# Minibinder design against an excisionase family DNA binding protein

The target is an excisionase family DNA binding protein from Acidobacteriaceae, and the binder is an 88-residue minibinder.

Target sequence: MNLSEREAFVTAQEAAAFLRCSPITVKRLAREGKIPAHFITNGVRKRWRFLISELADRMQAEVSLKASSAPLTQGGSGK

Starting binder sequence: HSEEELKEILEIANIVKRLVREREGLKEAGEKIAEQLVKELLGIYAAGVIVPRIIVRFEVRGKNYTVKIRRVLENGEPRWVLEEYSVQ

Nothing here was tested at the bench: the structures and every effect on binding are model predictions.

1. The first candidate carries the mutation F58H, in the first strand of the binder. It is predicted to bind worse than the starting design, which remains the incumbent. The model cannot place either version on the target with confidence, so there are no contacts to compare. What is certain is the chemistry of the swap: phenylalanine is large, aromatic and greasy, while histidine is smaller and polar. One possible reading is that this strand position is better served by a hydrophobic side chain.

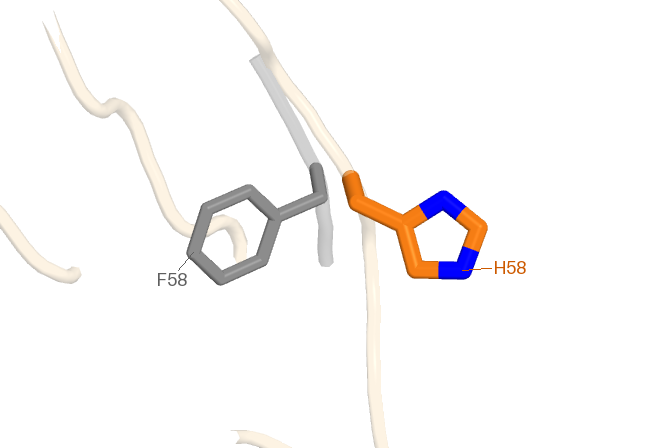
F58H in close-up, with the old binder laid onto the new pose (old side chain gray, new one orange, target residues blue); no target residue is close enough to be drawn. These views use one predicted model apiece and draw its polar contacts as dashes; some don't hold up in repeat predictions, and the text doesn't count them.

2. The next candidate returns to the same residue of the incumbent with the mutation F58D. Predicted affinity falls again, and the starting design is kept. As before, no reliable pose exists on either side of the comparison. Aspartate is small and negatively charged, so it removes the greasy bulk of Phe58 even more completely than histidine does. The result fits the idea that position 58 favors a hydrophobic side chain, though without contacts this stays an inference.

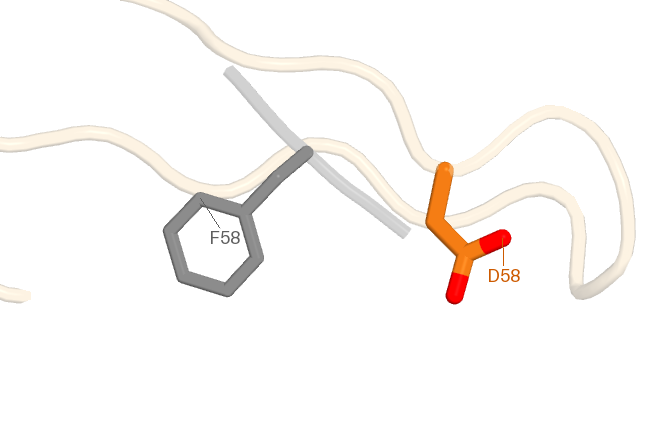
F58D in close-up, with the old binder laid onto the new pose; no target residue is close enough to be drawn.

3. R53Y changes another residue of the binder's first strand. This candidate is predicted to bind worse than the incumbent, and the mutation is dropped. Tyrosine brings an aromatic ring but gives up the positive charge and the long, flexible reach of arginine. Either loss could matter here. With no trustworthy pose before or after, the model does not show which target residues, if any, Arg53 was serving.

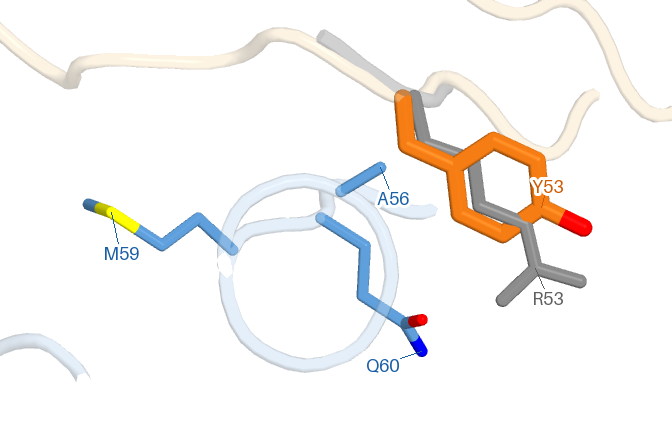
R53Y in close-up, with Ala56, Met59 and Gln60 of the target drawn.

4. K7E sits in the binder's first helix and reverses a charge, from positive lysine to negative glutamate. Predicted affinity is essentially unchanged, so the incumbent stays as it is. A full charge reversal with so little effect would be consistent with a side chain that lies away from the target. The poses are too uncertain to confirm that.

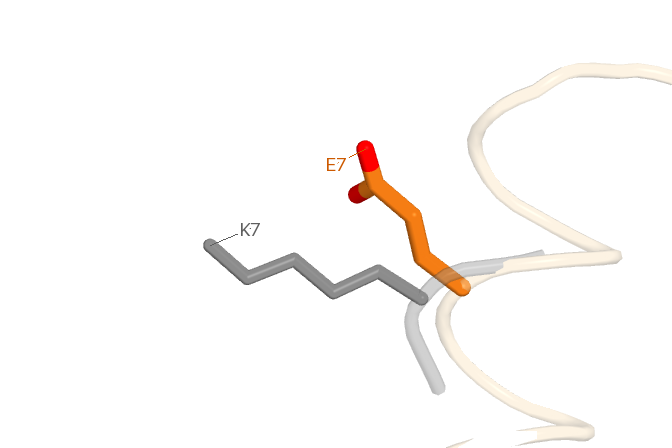
K7E in close-up; no target residue is close enough to be drawn.

5. P52A falls in the loop just ahead of the binder's first strand. The candidate is predicted to bind far better than the incumbent; it takes over that role, and Ala52 is carried forward. The model now settles on a confident pose. In it, Ala52 rests against Phe18 and Ala56 of the target, and its backbone hydrogen-bonds with the backbone of Met59. Proline is bulkier than alanine and its ring stiffens the chain, so a likely reason is that the smaller, more flexible residue lets this loop settle close to the target.

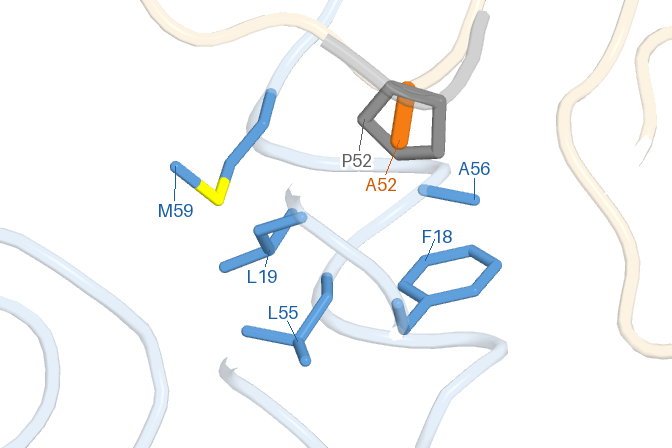
P52A in close-up, with Phe18, Leu19, Leu55, Ala56 and Met59 of the target drawn.

6. Two mutations arrive together here: I44T, near the end of the binder's second helix, and A52F, in the loop. The pair is predicted to bind far worse than the incumbent, so neither is kept. Before the change, Ile44 only grazes the target's Ala61 and Val63, whereas Ala52 lies snugly against Phe18 and Ala56 and pairs with Met59 through the backbone. Afterward the model has no reliable pose at all. A bulky phenylalanine may be too large for the space that alanine fills, but threonine changes at the same time, and the two effects cannot be separated.

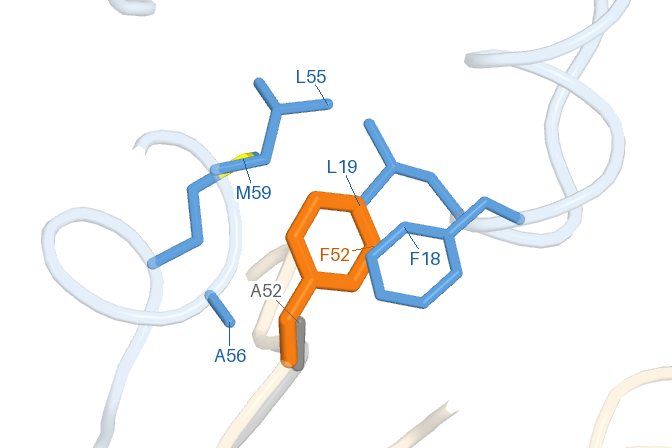
A52F in close-up, with the variant laid onto the earlier design's pose and Phe18, Leu19, Leu55, Ala56 and Met59 of the target drawn.

7. This candidate combines K32R, in the binder's second helix, with V49K, in the loop that follows it. It is predicted to bind better than the incumbent, and both mutations are carried forward. In the previous design neither residue holds a steady contact with the target. Now Arg32 lies against the target's Pro71, and Lys49 lightly touches Gln60 and Ala61. The new contact at Pro71 looks like the more substantial of the two, but the mutations came together and the gain belongs to the pair.

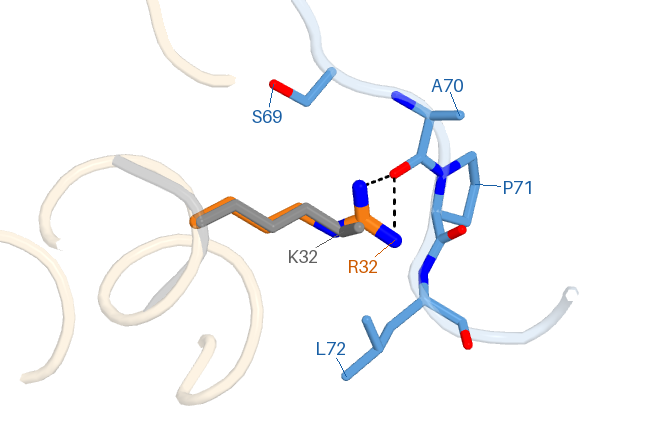
K32R in close-up, with the old binder laid onto the new pose and Ser69, Ala70, Pro71 and Leu72 of the target drawn.

8. E40D, in the second helix, is paired with K49R, in the loop. Predicted affinity falls, and the incumbent keeps Glu40 and Lys49. Locally little seems wrong: Asp40 still packs against the target's Val63, as Glu40 did, and the side chain of Arg49 gains a hydrogen bond to the backbone of Gln60. The losses lie elsewhere. The binder's Arg70 gives up its salt bridge with Asp57, and Leu73 comes away from Ile52. Those missing contacts may account for the drop, but which mutation causes them is unclear.

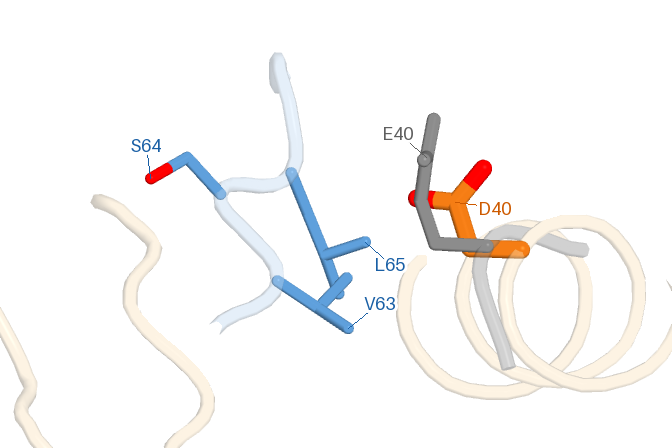
E40D in close-up, with Val63, Ser64 and Leu65 of the target drawn.

9. R70E reverses a charge in the binder's second strand. The candidate is predicted to bind far worse, and Arg70 is retained. In the incumbent, Arg70 packs on the target's Ala56 and forms a salt bridge with Asp57. Glu70 keeps no steady contact, and the neighboring Leu73 loses its hold on Ile52. The chemistry offers a simple explanation: a negative side chain would be expected to repel Asp57, where a positive one attracts it.

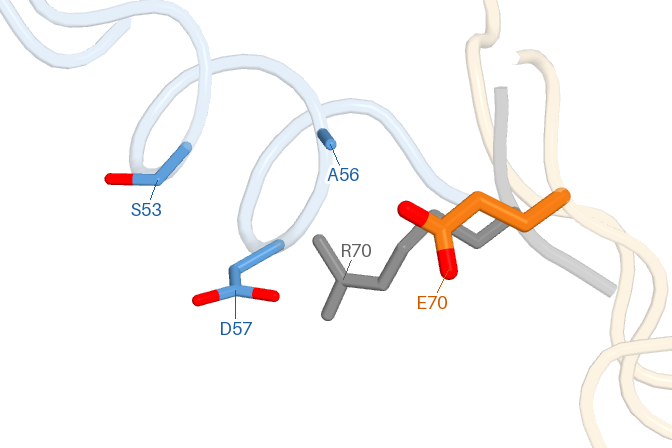
R70E in close-up, with Ser53, Ala56 and Asp57 of the target drawn.

10. A52L, in the loop, comes with L73W, in the second strand. Together they are predicted to bind far worse than the incumbent, and both are discarded. The contacts alone would not suggest so large a drop. Leu52 touches more of the target than Ala52 did, adding Leu19, Leu55 and Met59 to Phe18 and Ala56, and it keeps the backbone pairing with Met59. Trp73 stays on Phe18 but trades Ile52 for Val10 and Glu14. Val51 gains packing on Gln60 and Ala61, while Ile50 loses Cys21. The added bulk may carry a cost that a contact list does not show, and neither mutation can be singled out.

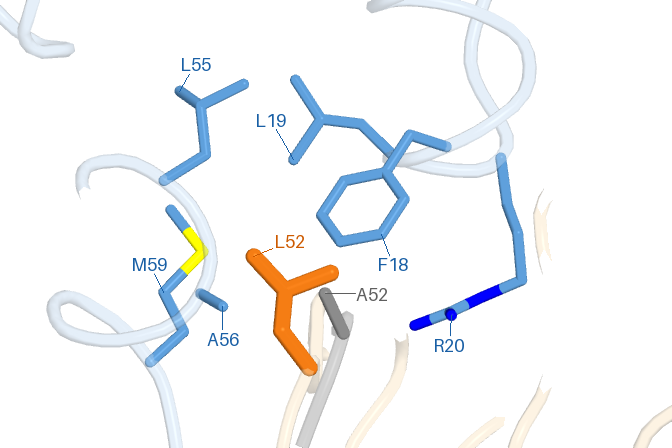
A52L in close-up, with Phe18, Leu19, Arg20, Leu55, Ala56 and Met59 of the target drawn.

11. R70Y tests the second-strand arginine again, this time with a neutral aromatic residue. Predicted affinity drops sharply, and the incumbent is unchanged. Tyr70 loses both the packing on Ala56 and the salt bridge with Asp57, and makes only a faint contact with the target's Met1. Nearby, Ile50 leaves Cys21, Ala52 leaves Ala56, and Leu73 shifts from Ile52 to Ala17. Tyrosine has no positive charge to offer Asp57, which probably explains part of the loss.

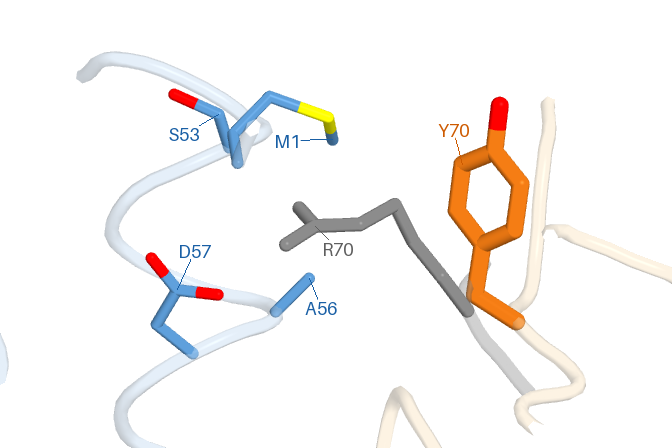
R70Y in close-up, with Met1, Ser53, Ala56 and Asp57 of the target drawn.

12. V51W, in the loop, and V72F, in the second strand, both enlarge a valine. This candidate is predicted to bind far worse than the incumbent, so both valines stay. Trp51 does pack on the target's Gln60 and Ala61, where Val51 made only light contact with those two and Met59. Phe72 loses the slight touch that Val72 had on Phe18, and the salt bridge between the binder's Arg70 and Asp57 disappears. Losing that charge pair may weigh more than the added tryptophan surface, but the blame cannot be divided between the two mutations.

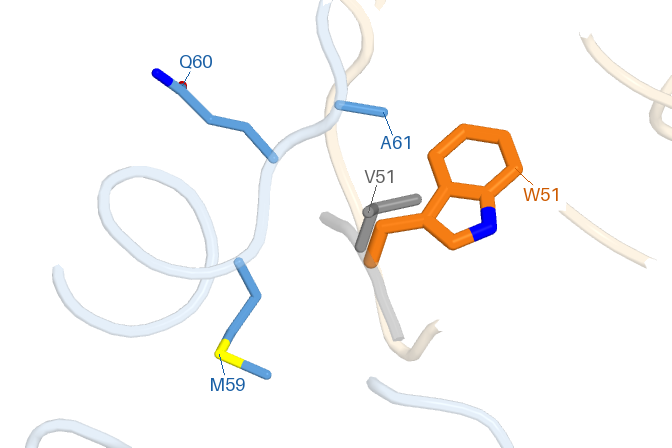
V51W in close-up, with Met59, Gln60 and Ala61 of the target drawn.

13. R32K puts lysine back at position 32 of the second helix while leaving the rest of the incumbent alone. It is predicted to bind worse, and Arg32 is kept. Arginine packs against the target's Pro71; lysine finds no steady partner. Both side chains are positively charged, so charge alone does not explain the difference. Arginine's larger head group probably gives it more surface to lay against the proline.

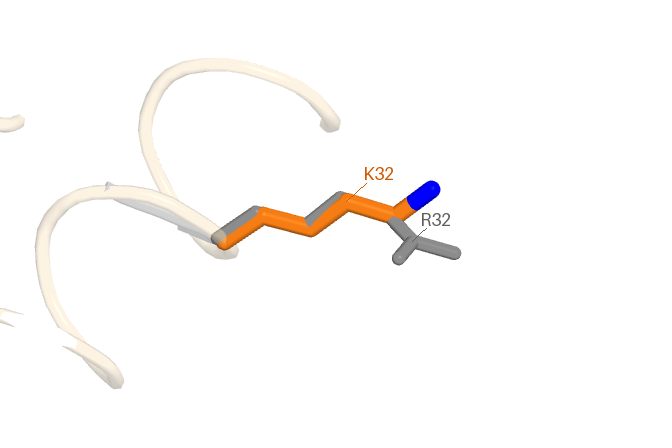
R32K in close-up, with the old binder laid onto the new pose; no target residue is close enough to be drawn.

14. R53K is a conservative mutation in the first strand, one positive residue for another. Even so, the candidate is predicted to bind worse, and the incumbent holds. Arg53 packs on Ala56 and Gln60, hydrogen-bonds to Gln60, and pairs through its backbone with Met59 and Ala61. Lys53 keeps the backbone pairing and the packing on Gln60, and even gains a salt bridge with Asp57. It loses the contact with Ala56 and the hydrogen bond to Gln60. Arginine's larger, more versatile head group seems to suit this spot better than charge alone.

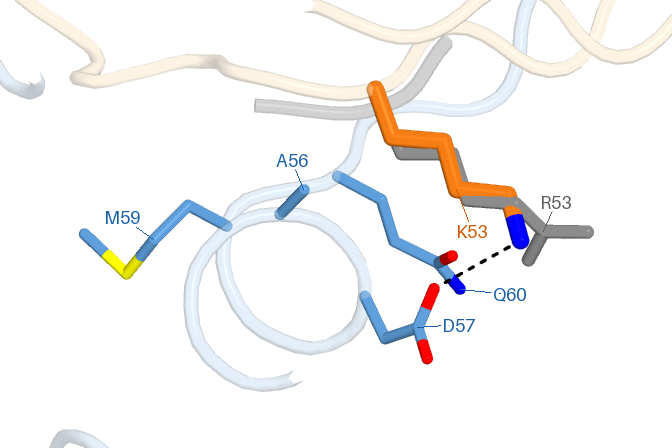
R53K in close-up, with Ala56, Asp57, Met59 and Gln60 of the target drawn.

15. E8K, in the first helix, is combined with R70W, in the second strand. The double mutant is predicted to bind far worse than the incumbent, and neither change survives. Glu8 had packed on the target's Arg20 and formed a salt bridge with it, while Arg70 had held Ala56 and Asp57. With both replaced, the model no longer finds a dependable pose. Each mutation removes a charge that matched an opposite one on the target, which may be why, though their shares cannot be told apart.

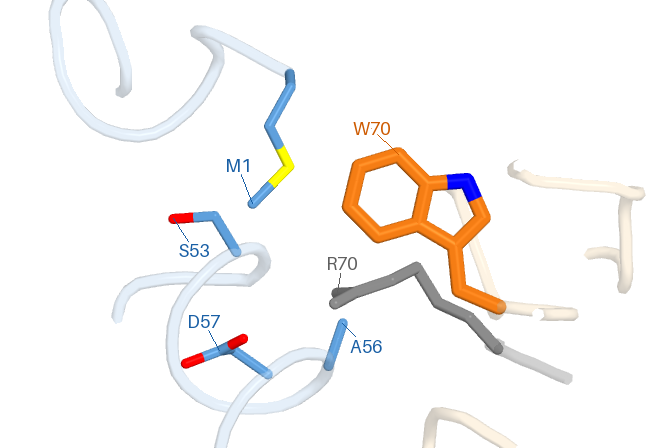
R70W in close-up, with Met1, Ser53, Ala56 and Asp57 of the target drawn.

16. R71K swaps one positive residue for another in the second strand, right beside Arg70. The candidate is predicted to bind better; it becomes the incumbent, and Lys71 is carried forward. The listed contacts are identical before and after. The side chain hydrogen-bonds to the backbone of Phe18, packs on the same residue, and sits near the like-charged Arg20 of the target. The contacts therefore do not explain the gain.

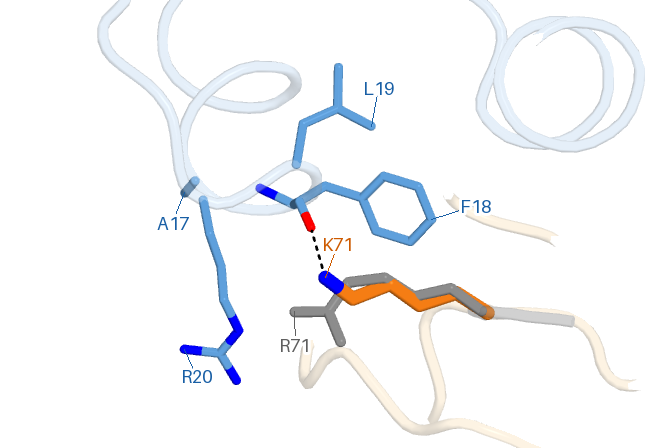
R71K in close-up, with Ala17, Phe18, Leu19 and Arg20 of the target drawn.

17. E4R, in the first helix, and L37K, in the second, each introduce a positive charge. Predicted affinity falls steeply, and the incumbent is left as it was. Both original residues make only marginal contact: Glu4 with the target's Arg20, and Leu37 with Val63 and Leu65. In the double mutant the confident pose is gone. Placing one positive charge near Arg20 and another near two greasy residues is a plausible cause, but the candidate does not show which matters more.

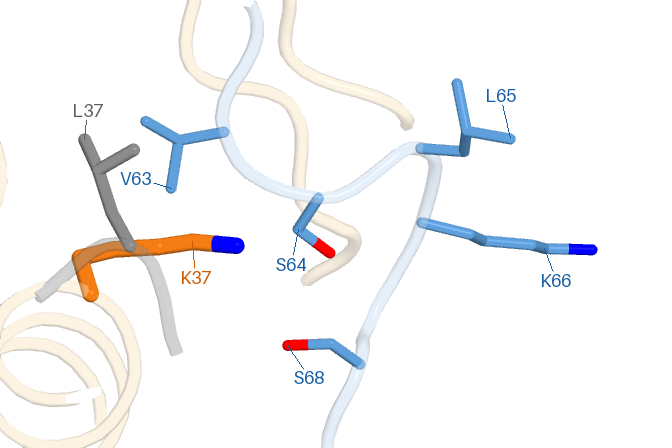
L37K in close-up, with Val63, Ser64, Leu65, Lys66 and Ser68 of the target drawn.

18. E40L, in the second helix, is tried with K71M, in the second strand. The pair is predicted to bind worse than the incumbent, and both are rejected. Leu40 packs on Val63 and Leu65 just as Glu40 did. Met71 still packs on Phe18, and now on Arg20, but it cannot replace the lysine side chain's hydrogen bond to the backbone of Phe18. Some contacts appear: Ile33 on Leu65, a hydrogen bond from the backbone of Val51 to Arg20, and a salt bridge between Arg53 and Asp57. Others go: Ala52 leaves Ala56, and Arg70 loses both Ala56 and Asp57. The lost polar contacts may outweigh the new ones, but the two mutations remain entangled.

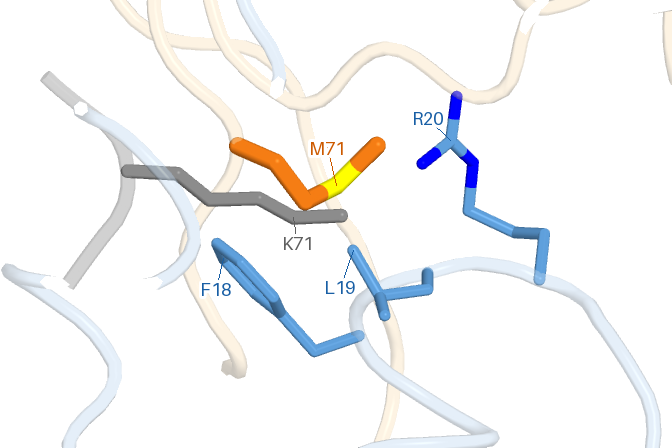
K71M in close-up, with Phe18, Leu19 and Arg20 of the target drawn.

19. E8R reverses the charge at position 8 of the first helix, with no other change. This candidate is predicted to bind worse, so the incumbent keeps Glu8. The salt bridge between Glu8 and the target's Arg20 is replaced by two positive side chains packed together. Pro78 of the binder picks up a contact with Phe18, while Arg70 loses its packing on Ala56. Repulsion between like charges is the likeliest reason for the drop.

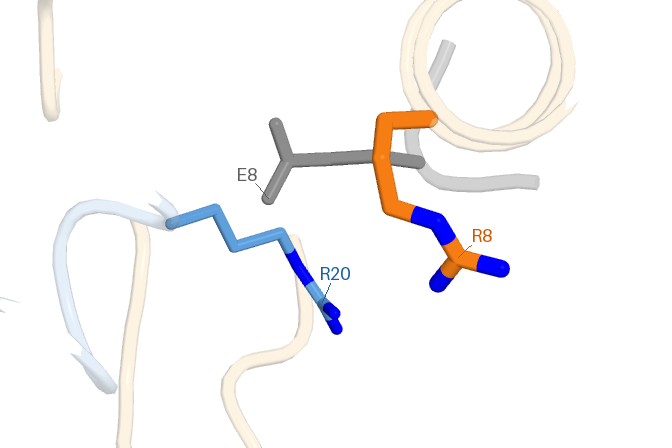
E8R in close-up, with Arg20 of the target drawn.

The best design overall is the one reached with R71K. It carries four mutations relative to the start, K32R, V49K, P52A and R71K, and is predicted to bind far better than the starting design, in a pose the model is confident about.

Final binder sequence: HSEEELKEILEIANIVKRLVREREGLKEAGERIAEQLVKELLGIYAAGKIVARIIVRFEVRGKNYTVKIRKVLENGEPRWVLEEYSVQ

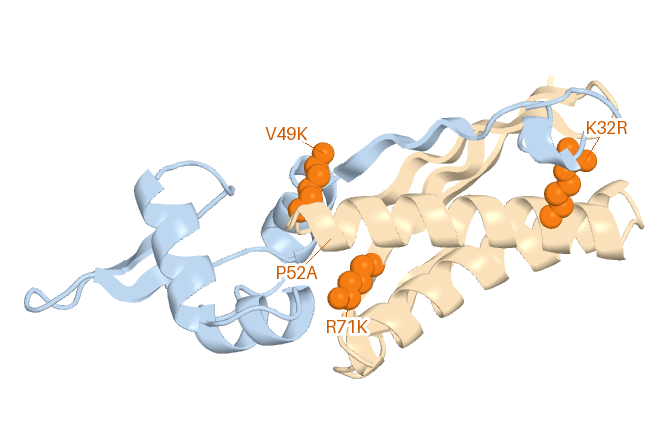
The whole final complex, with the target in pale blue, the binder in pale orange, and the side chains that differ from the start shown as orange spheres.

**What this target wants from a binder**

The predictions favor a binder whose first strand runs its backbone alongside the target's stretch from Met59 to Leu65. In the final model, Ala52, Arg53, Ile55 and Arg57 all hydrogen-bond there through their backbones. The loop leading in favors a small residue at position 52, next to Phe18 and Ala56: alanine is predicted to do far better than proline, and the larger phenylalanine and leucine appear only in losing pairs.

Charge should match the target. Position 70 favors arginine, facing Asp57; glutamate and tyrosine each cost a great deal on their own, and tryptophan fails in a pair. Position 8 favors an acid facing Arg20, since arginine there is predicted to be worse, and lysine fails alongside another mutation.

Arginine and lysine are not interchangeable. Positions 53 and 32 favor arginine, near Gln60 and Pro71 respectively, while position 71 favors lysine, for reasons the contacts leave open. Position 58 favors phenylalanine over polar or charged substitutes, and in the final model it packs on Leu65.

The evidence is thinner at positions 40, 49, 51, 72 and 73, where changes were only tried in pairs. The things to avoid are acids near Asp57, extra positive charge near Arg20, and bulk added at position 52 merely to gain contacts.